The starting design is a nanobody of 115 residues, modelled against a transporter from Geobacter soli, or possibly one domain of it.

Target: MKVSARNVLLGTVSGITRGAVNAEVSLALKGGPPIAAVVTNASIDSLGLAVGKEAYAIVKASSIIIGTDLHGATVSARNIMCGTIVKVIEGPVSTEVDVEIGAGNTLSAVITHESAVRLGLREGGHACALFKASSVILGVN

Starting binder: QVQLVESGGGLVQAGGSLRLSCAASGFTISDADLYWYRQAPGKEREWVAAIMEGGSTGEYADSVKGRFTISRDNAKNTVYLQMNSLKPEDTAVYYCYVQGSVNYWGQGTQVTVSA

Predicted structure:
């Protein structure tokens, strides 16, 4: 699969909960927690998604929020993935932050330069990537 | 304080059974998706079973389907994994994971299945 999005994570469908219009899909990753996605019921049918099927979670770097102090925090974002910062790439107005979340999986976030400085983000530090289930695009080969 | 505490692991002979428990405190599991994962030595953590919020039956990885049963007891704030017909390849640390108002991993419980 070739897409412009920075984040493409391979997993196995571990659950599907259909609502009236939308479905929640759980995608089990190796080494990390499951990713939750909210997609239309039509997408479930057209992609042939079922428990046990391989699928990709596609997430834009600009859709990821980086946090550093999430002890006991309750947030509405279904996806919280924590790990070690392995790359910080500063640009004039934005900064890319790459967080390794296990099993060779890395999440790239693009945040403001000011936010990266304020949070003290540096290689070797710890960070959590947060993103909404509705911001996850599911794909198959 | 948010906690998930697994128990019920141990040493068992092949063909035997164990029941794992995962007790939650500091939050409720009633609105959550619940998972069991396992990690064998030198291997990646892998999905074993899931029971989704509002679902009546569990979903299982192919390697355990028909042998393992996930269940929840909302009144006791606890998720279970009944493991039957255990095989040596089921040897691993078993983790529960909750995805809901909090996202949280348990600390794990060791299951060892001897030949």
């Amino acid at each position: 699969m070739k897409v412009s999005a920075r984040n493409v994570l391979l997993g196995t469908v571990s659950g599907i909960t259909r609502g009236a219009v939308n479905a929640e899909v759980s995608l089990a990753l190796k080494g990390g927690p499951p990713i939750a996605a909210v997609v239309t019921n039509a997408s479930i049918d057209s992609l042939g998604l079922a428990v046990g099927k391989e699928a990709y979670a596609i997430v834009k770097a600009s859709s990821i929020i980086i946090g550093t102090d999430l002890h006991g925090a309750t947030v509405s974002a279904r996806n919280i993935m924590c790990g070690t910062i392995v790359k910080v790439i500063e640009g004039p107005v934005s900064t890319e932050v790459d967080v390794e979340i296990g099993a060779g999986n890395t999440l790239s976030a693009v945040i403001t330069h000011e936010s990266a400085v304020r949070l003290g983000l540096r290689e070797g530090g710890h960070a959590c990537a947060l993103f909404k289930a509705s911001s996850v695009i599911l794909g198959v080969n | 304080q948010v906690q998930l505490v697994e128990s019920g692991g141990g040493l068992v002979q092949a063909g035997g059974s164990l029941r794992l428990s995962c007790a939650a405190s500091g939050f409720t599991i009633s609105d959550a998706d619940l998972y069991w994962y396992r990690q064998a030595p030198g291997k990646e953590r892998e999905w074993v079973a899931a029971i989704m919020e509002g679902g009546s039956t569990g979903e299982y990885a192919d390697s355990v389907k028909g042998r393992f049963t996930i269940s929840r007891d909302n009144a006791k704030n606890t998720v279970y994994l009944q493991m039957n017909s255990l095989k040596p390849e089921d040897t691993a640390v078993y983790y529960c994971y909750v995805q809901g108002s909090v996202n949280y991993w348990g600390q794990g419980t060791q299951v060892t299945v001897s030949a």

Numbering runs sequentially along each chain and follows no antibody scheme. All structures and outcomes here are computed predictions, and none has been measured.

The binder's Tyr35, Tyr37, Tyr97 and Trp105 gather around the target's strand residues Pro33 and Pro34, while its Trp47 lies against target Ser14, Ala28 and Val51. Target Arg78, in a loop, forms a salt bridge with binder Asp33 and offers its backbone to binder Gln99 and Asn103. Each candidate is compared with the parent sequence, the best design so far.

## Candidate 1: CDR1

Problem: Is the D33P/Y35W variant predicted to gain or lose affinity?

Solution: It loses predicted affinity, and no reliable pose emerges. Pro33 cannot keep the binder's salt bridge to target Arg78, and Trp35 lacks the hydroxyl of the tyrosine that hydrogen-bonds to target Ser26. Either substitution could be responsible.

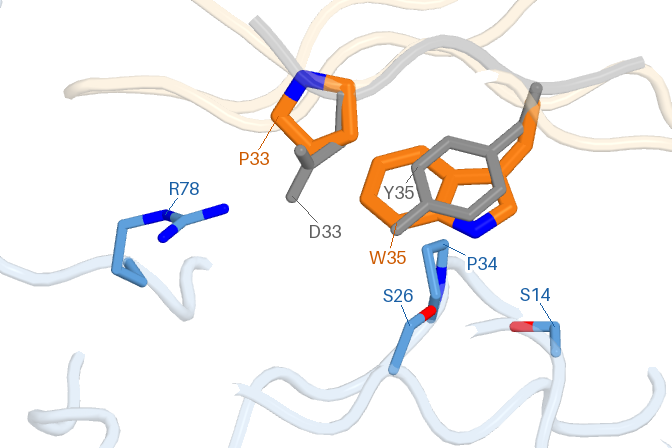
D33P/Y35W on the parent's pose near Ser26, Pro34 and Arg78, with old side chains gray, new ones orange and target residues blue. Only one of the repeated predictions is pictured each time, with dashes for its possible hydrogen bonds; the description keeps to bonds found in a majority of the models.

## Candidate 2: CDR1 and CDR3

Problem: Up, down or flat: predicted binding after Y35H/Y97W/Q99I/V102Y?

Solution: Down, with the binder's placement uncertain. The substitutions alter both tyrosines at positions 35 and 97, which touch target Pro34, and remove the Gln99 amide that bonds to target Arg78. Their effects cannot be separated.

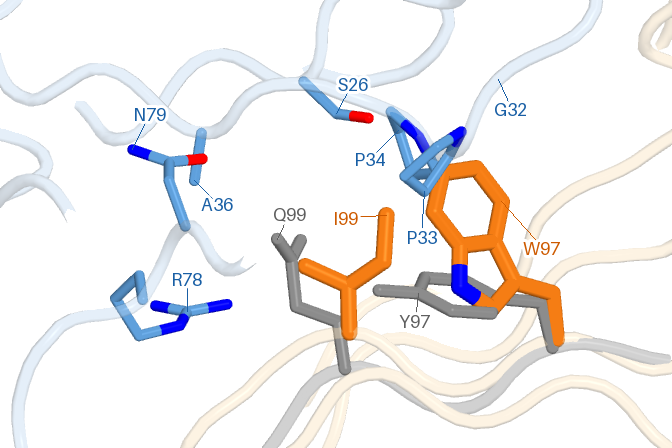
Y97W and Q99I on the parent's pose, near target Pro33, Pro34 and Arg78.

## Candidate 3: position 103

Problem: Should we expect N103Y to bind worse than the parent sequence?

Solution: Yes, worse. Binder Asn103 hydrogen-bonds to the backbone of target Arg78, and a much larger tyrosine may not fit there. The model offers no dependable pose to check this.

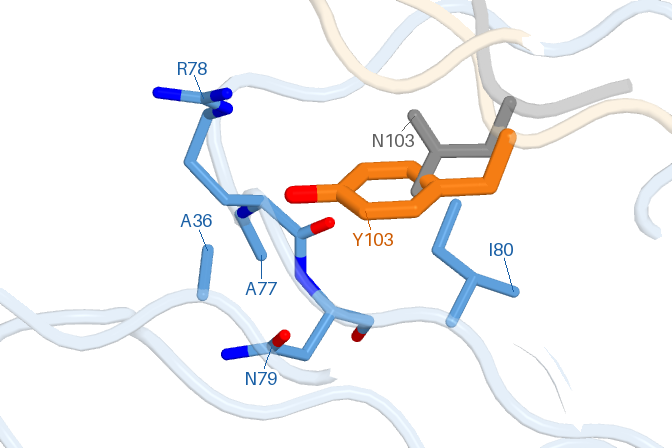
N103Y on the parent's pose, near target Arg78, Asn79 and Ile80.

## Candidate 4: position 97

Problem: Would Y97I be predicted to bind more weakly or more strongly?

Solution: More weakly, most likely, and it finds no settled position. Binder Tyr97 rests on target Pro33 and Pro34. Aromatic faces stack well against proline rings, which a branched isoleucine probably cannot imitate.

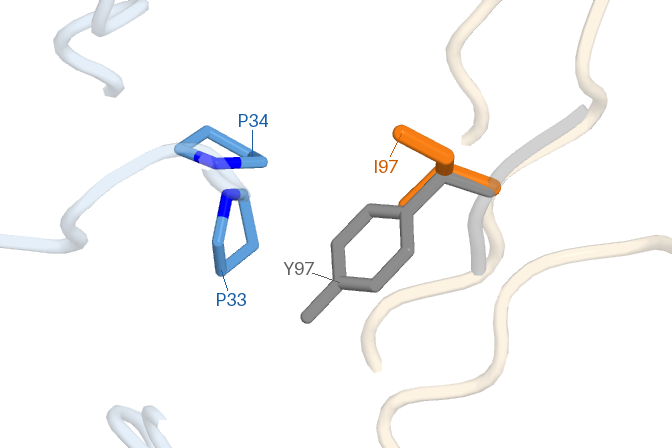
Y97I on the parent's pose, beside target Pro33 and Pro34.

## Candidate 5: position 97 again

Problem: What is the call on Y97D: keep, cut or indifferent?

Solution: Cut; predicted binding worsens and the pose is unresolved. Aspartate would put a charge against the same nonpolar prolines. Since a hydrophobic replacement also fares worse, the ring itself seems to matter.

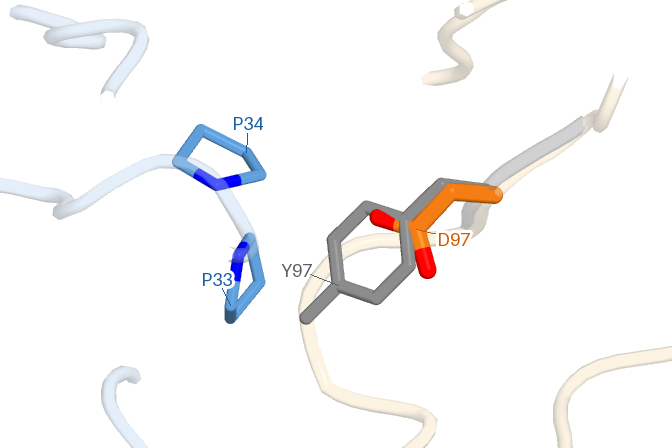
Y97D on the parent's pose, beside target Pro33 and Pro34.

## Candidate 6: positions 33 and 103

Problem: Does D33E/N103D gain or lose predicted affinity?

Solution: It loses affinity in the model, which cannot place it reliably. Both binder positions contact target Arg78, so acids might seem suitable. However, glutamate changes the reach of the salt bridge, and aspartate cannot donate a hydrogen bond as asparagine can. Either might explain the loss.

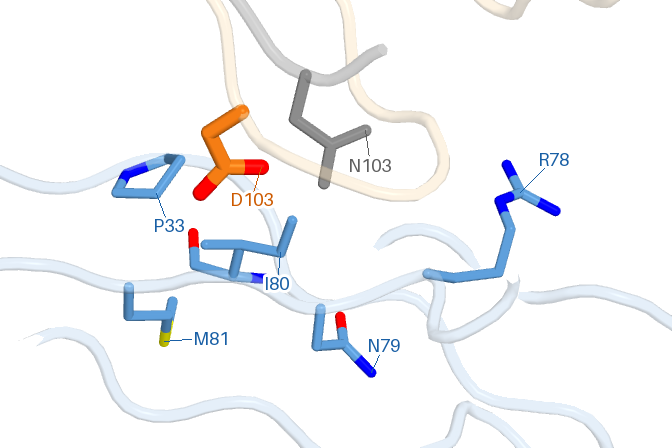
N103D on the parent's pose, near target Arg78, Asn79 and Ile80.

## Candidate 7: position 103

Problem: Is predicted binding up, down or flat after N103V?

Solution: Roughly flat, so the parent sequence stays. The binder shifts: Val103 leaves target Arg78, packs against Leu70 and makes backbone hydrogen bonds with Gly72 and Ala73. Binder Trp47 gains target Gly32 through Pro34, while binder Tyr35 loses Ser26. These changes apparently balance.

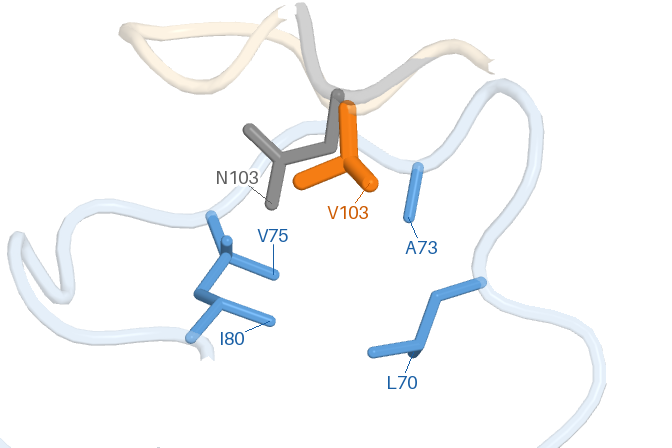
N103V with the old binder laid onto the new pose, near target Leu70, Ala73 and Val75.

## Candidate 8: position 99

Problem: Is Q99Y expected to bind worse than the parent sequence?

Solution: Yes, worse, and without a trustworthy pose. Binder Gln99 gives up its hydrogen bond to the backbone of target Arg78, and tyrosine apparently supplies nothing to make up for it.

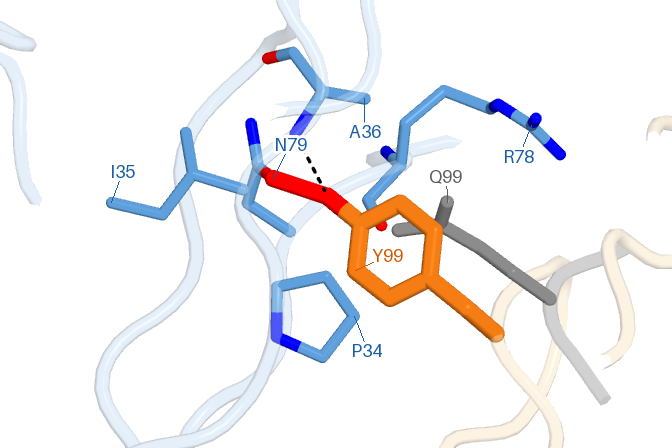
Q99Y near target Pro34, Ala36 and Arg78.

## Candidate 9: position 103

Problem: Would N103S come out weaker or stronger in predicted binding?

Solution: Weaker, most likely, with no clear placement. Serine may be too short to keep the binder's bond to the target Arg78 backbone. Valine also gives up that bond, but finds other contacts.

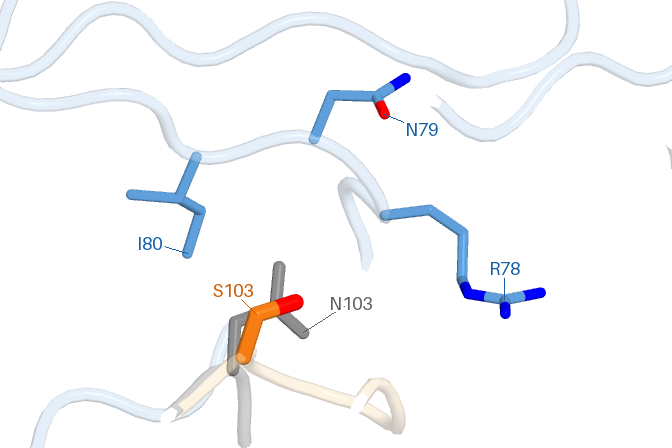
N103S on the parent's pose, near target Arg78, Asn79 and Ile80.

## Candidate 10: position 35

Problem: Keep, cut or indifferent: what do the predictions say of Y35P?

Solution: Keep; predicted binding improves, and this becomes the parent sequence. Binder Pro35 still touches target Pro34, though the tyrosine's contacts with Ser26 disappear. Elsewhere, binder Gln99 gains a hydrogen bond to target Asn79, and binder Glu53 forms a salt bridge with Arg78 while approaching the like-charged Glu24. The benefit may come from these indirect adjustments.

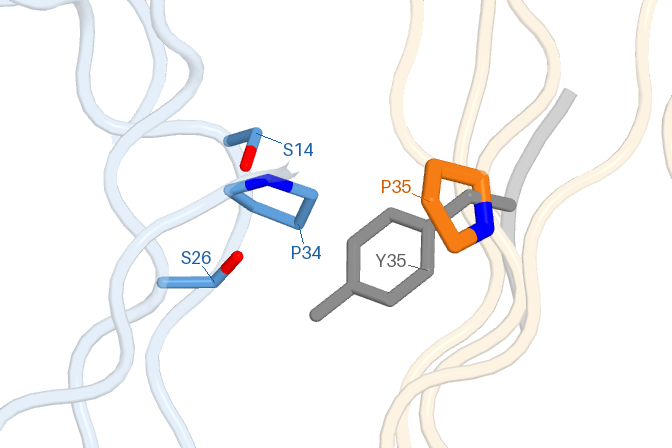
Y35P near target Ser14, Ser26 and Pro34.

## Candidate 11: position 102

Problem: Does the model have V102I gaining or losing affinity?

Solution: It loses a great deal of predicted affinity, along with any reliable pose. Binder Val102 only grazes target Gly72, Ala73 and Thr74, so its contacts do not explain why one extra carbon costs so much.

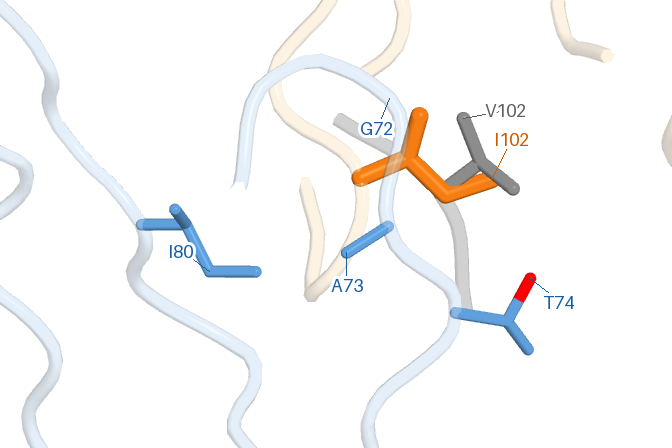
V102I on the parent's pose, near target Gly72, Ala73 and Thr74.

## Candidate 12: CDR2

Problem: Up, down or flat: computed binding after E53F/G54Q?

Solution: Up, and both substitutions carry forward. Binder Phe53 and Gln54 pack against target Thr17, whereas Gly54 had no lasting contact. Removing Glu53 sacrifices its salt bridge with target Arg78 but also ends the repulsion from Glu24. The trade seems favorable, though neither substitution is tested alone.

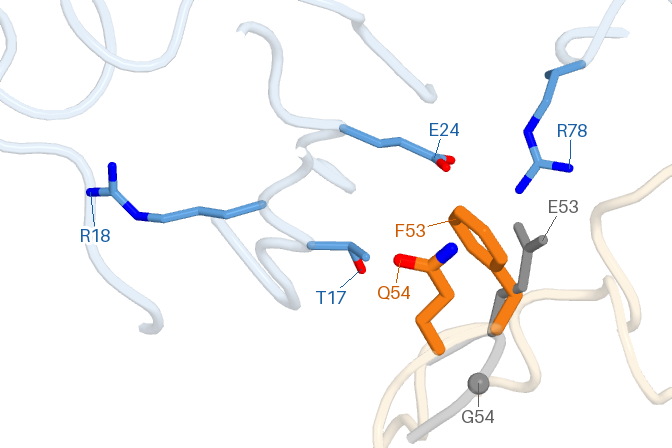
E53F/G54Q near target Thr17, Glu24 and Arg78.

## Candidate 13: CDR3

Problem: Should G100Y/S101E/V102Y/Y104S be expected to bind worse than the parent sequence?

Solution: Yes, far worse, and its position is uncertain. In the parent, binder Ser101 bonds backbone to backbone with target Val75, and Tyr104 packs on target His71 and Gly72. Removing that ring while enlarging the lightly touching Gly100 and Val102 may disrupt the loop's fit.

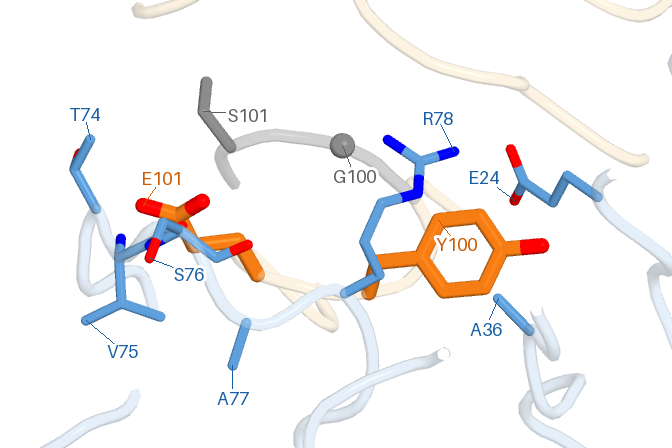
G100Y and S101E on the parent's pose, near target Val75, Ala77 and Arg78.

## Candidate 14: position 52

Problem: Is M52N predicted to bind more weakly or more strongly?

Solution: Much more weakly, most likely, with no dependable pose. In this parent, binder Met52 lies against target Gly15 and Ser26. A shorter, polar asparagine probably cannot replace that packing.

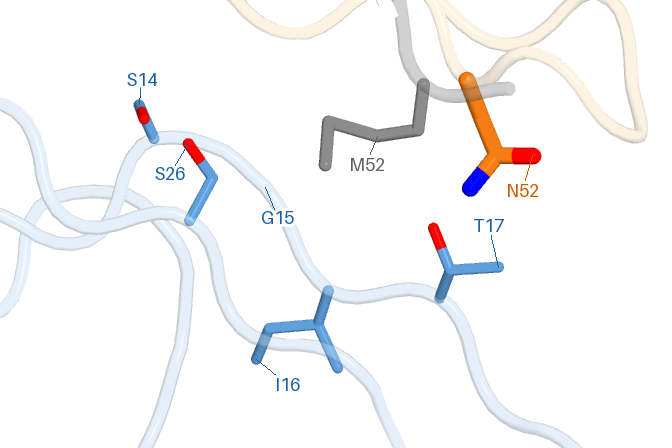
M52N on the parent's pose, near target Gly15, Thr17 and Ser26.

## Candidate 15: CDR1 and CDR3

Problem: What is the call on D31N/A32S/P35Y/Q99W: keep, cut or indifferent?

Solution: Keep; predicted binding improves, and all four substitutions enter the parent sequence. Binder Trp99 replaces glutamine's polar contacts with broad packing on target Pro34, Ile35, Ala36 and Arg78. The restored Tyr35 packs on target Pro34 and Ser14, and now hydrogen-bonds to Ser14 instead of Ser26. Binder Asn31 and Ser32 make no steady contact.

Elsewhere, binder Trp47 gains target Thr12, while binder Tyr37 comes off Pro34, Glu44 off Ala103 and Met52 off Ser26. The new aromatics plausibly drive the improvement, but neither is isolated.

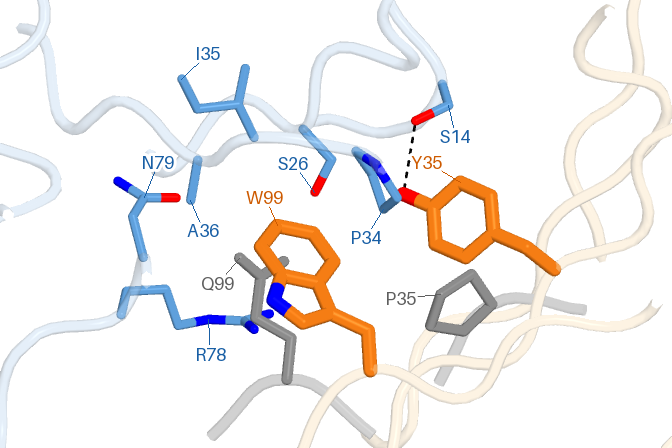
P35Y and Q99W near target Ser14, Pro34, Ile35, Ala36 and Arg78.

## Candidate 16: position 52 again

Problem: In this parent sequence, does M52N gain or lose predicted affinity?

Solution: It gains predicted affinity and is kept. Binder Met52 now only brushes target Ser14 and Ser26, so there is little packing to lose. Asn52 lightly touches target Thr17, and binder Tyr37 regains Pro34. The reversal from candidate 14 suggests that a residue's value depends on what its neighbors already supply.

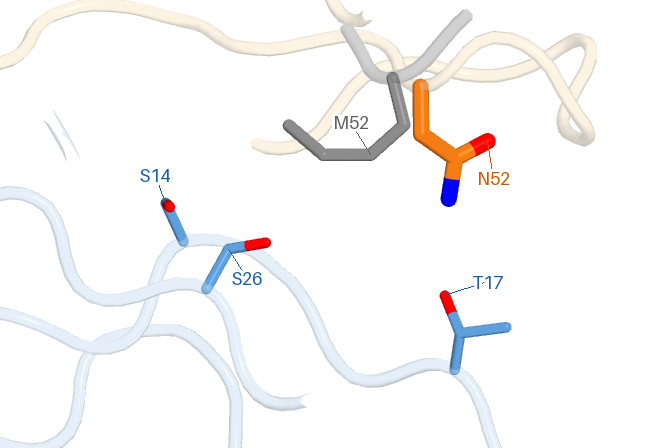
M52N near target Ser14, Thr17 and Ser26.

## Candidate 17: position 35

Problem: Is modelled binding up, down or flat after Y35F?

Solution: Sharply down. Binder Phe35 keeps target Pro34 but loses both the hydrogen bond and the packing with Ser14. Binder Asp33 also loses its salt bridge, and Arg45 its backbone bond to target Gly31. New contacts, including bonds to the backbone of target Lys30 and Gly32, do not compensate. The tyrosine hydroxyl appears to anchor this arrangement.

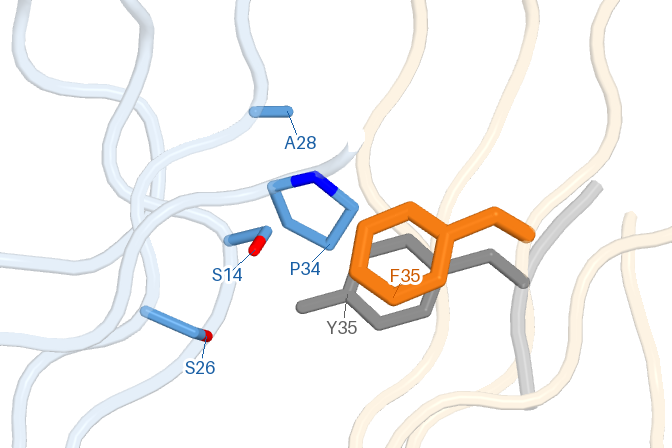
Y35F near target Ser14, Ser26 and Pro34.

## Candidate 18: position 50

Problem: Should A50F be predicted to bind worse than the parent sequence?

Solution: Yes, far worse. Binder Ala50 hardly reaches target Ser14, whereas Phe50 packs on Ser14 and Gly15. But binder Tyr35 loses its packing on Ser14, Tyr37 on Gly32 and Arg45 on Gly31, suggesting that the ring crowds out more useful contacts.

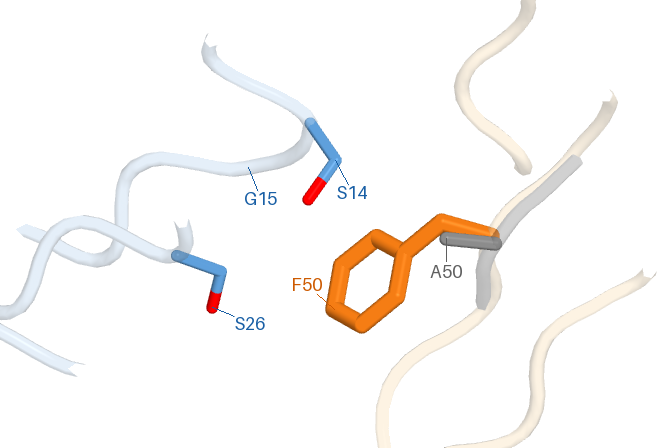
A50F near target Ser14, Gly15 and Ser26.

## What this target favors

The best design is candidate 16, carrying D31N/A32S/M52N/E53F/G54Q/Q99W. It is predicted to bind far better than the starting design, with a confidently modelled interface.

Final binder: QVQLVESGGGLVQAGGSLRLSCAASGFTISNSDLYWYRQAPGKEREWVAAINFQGSTGEYADSVKGRFTISRDNAKNTVYLQMNSLKPEDTAVYYCYVWGSVNYWGQGTQVTVSA

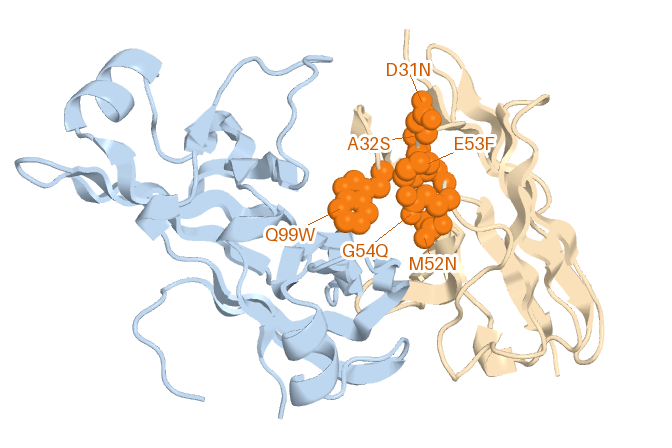
The final complex, with the target pale blue, the binder pale orange and side chains that differ from the start as orange spheres.

The predictions favor aromatic cover over the target's Gly32 to Ala36 stretch, supplied by binder Tyr35, Tyr37, Tyr97, Trp99 and Trp105. In the final arrangement, position 35 needs its hydroxyl for target Ser14. Trp99 both packs on target Arg78 and bonds to its backbone, while binder Asp33 pairs with its charge. Binder Trp47 covers target Thr12, Ser14 and Ala28, Arg45 holds Gly31, and Glu59 rests on Val51.

The predictions argue against bulk at binder position 50, isoleucine or aspartate at 97, and enlarging Val102. No replacement tried improves on Asn103. Position 52 depends on context: asparagine is favored only once methionine has little packing left to provide.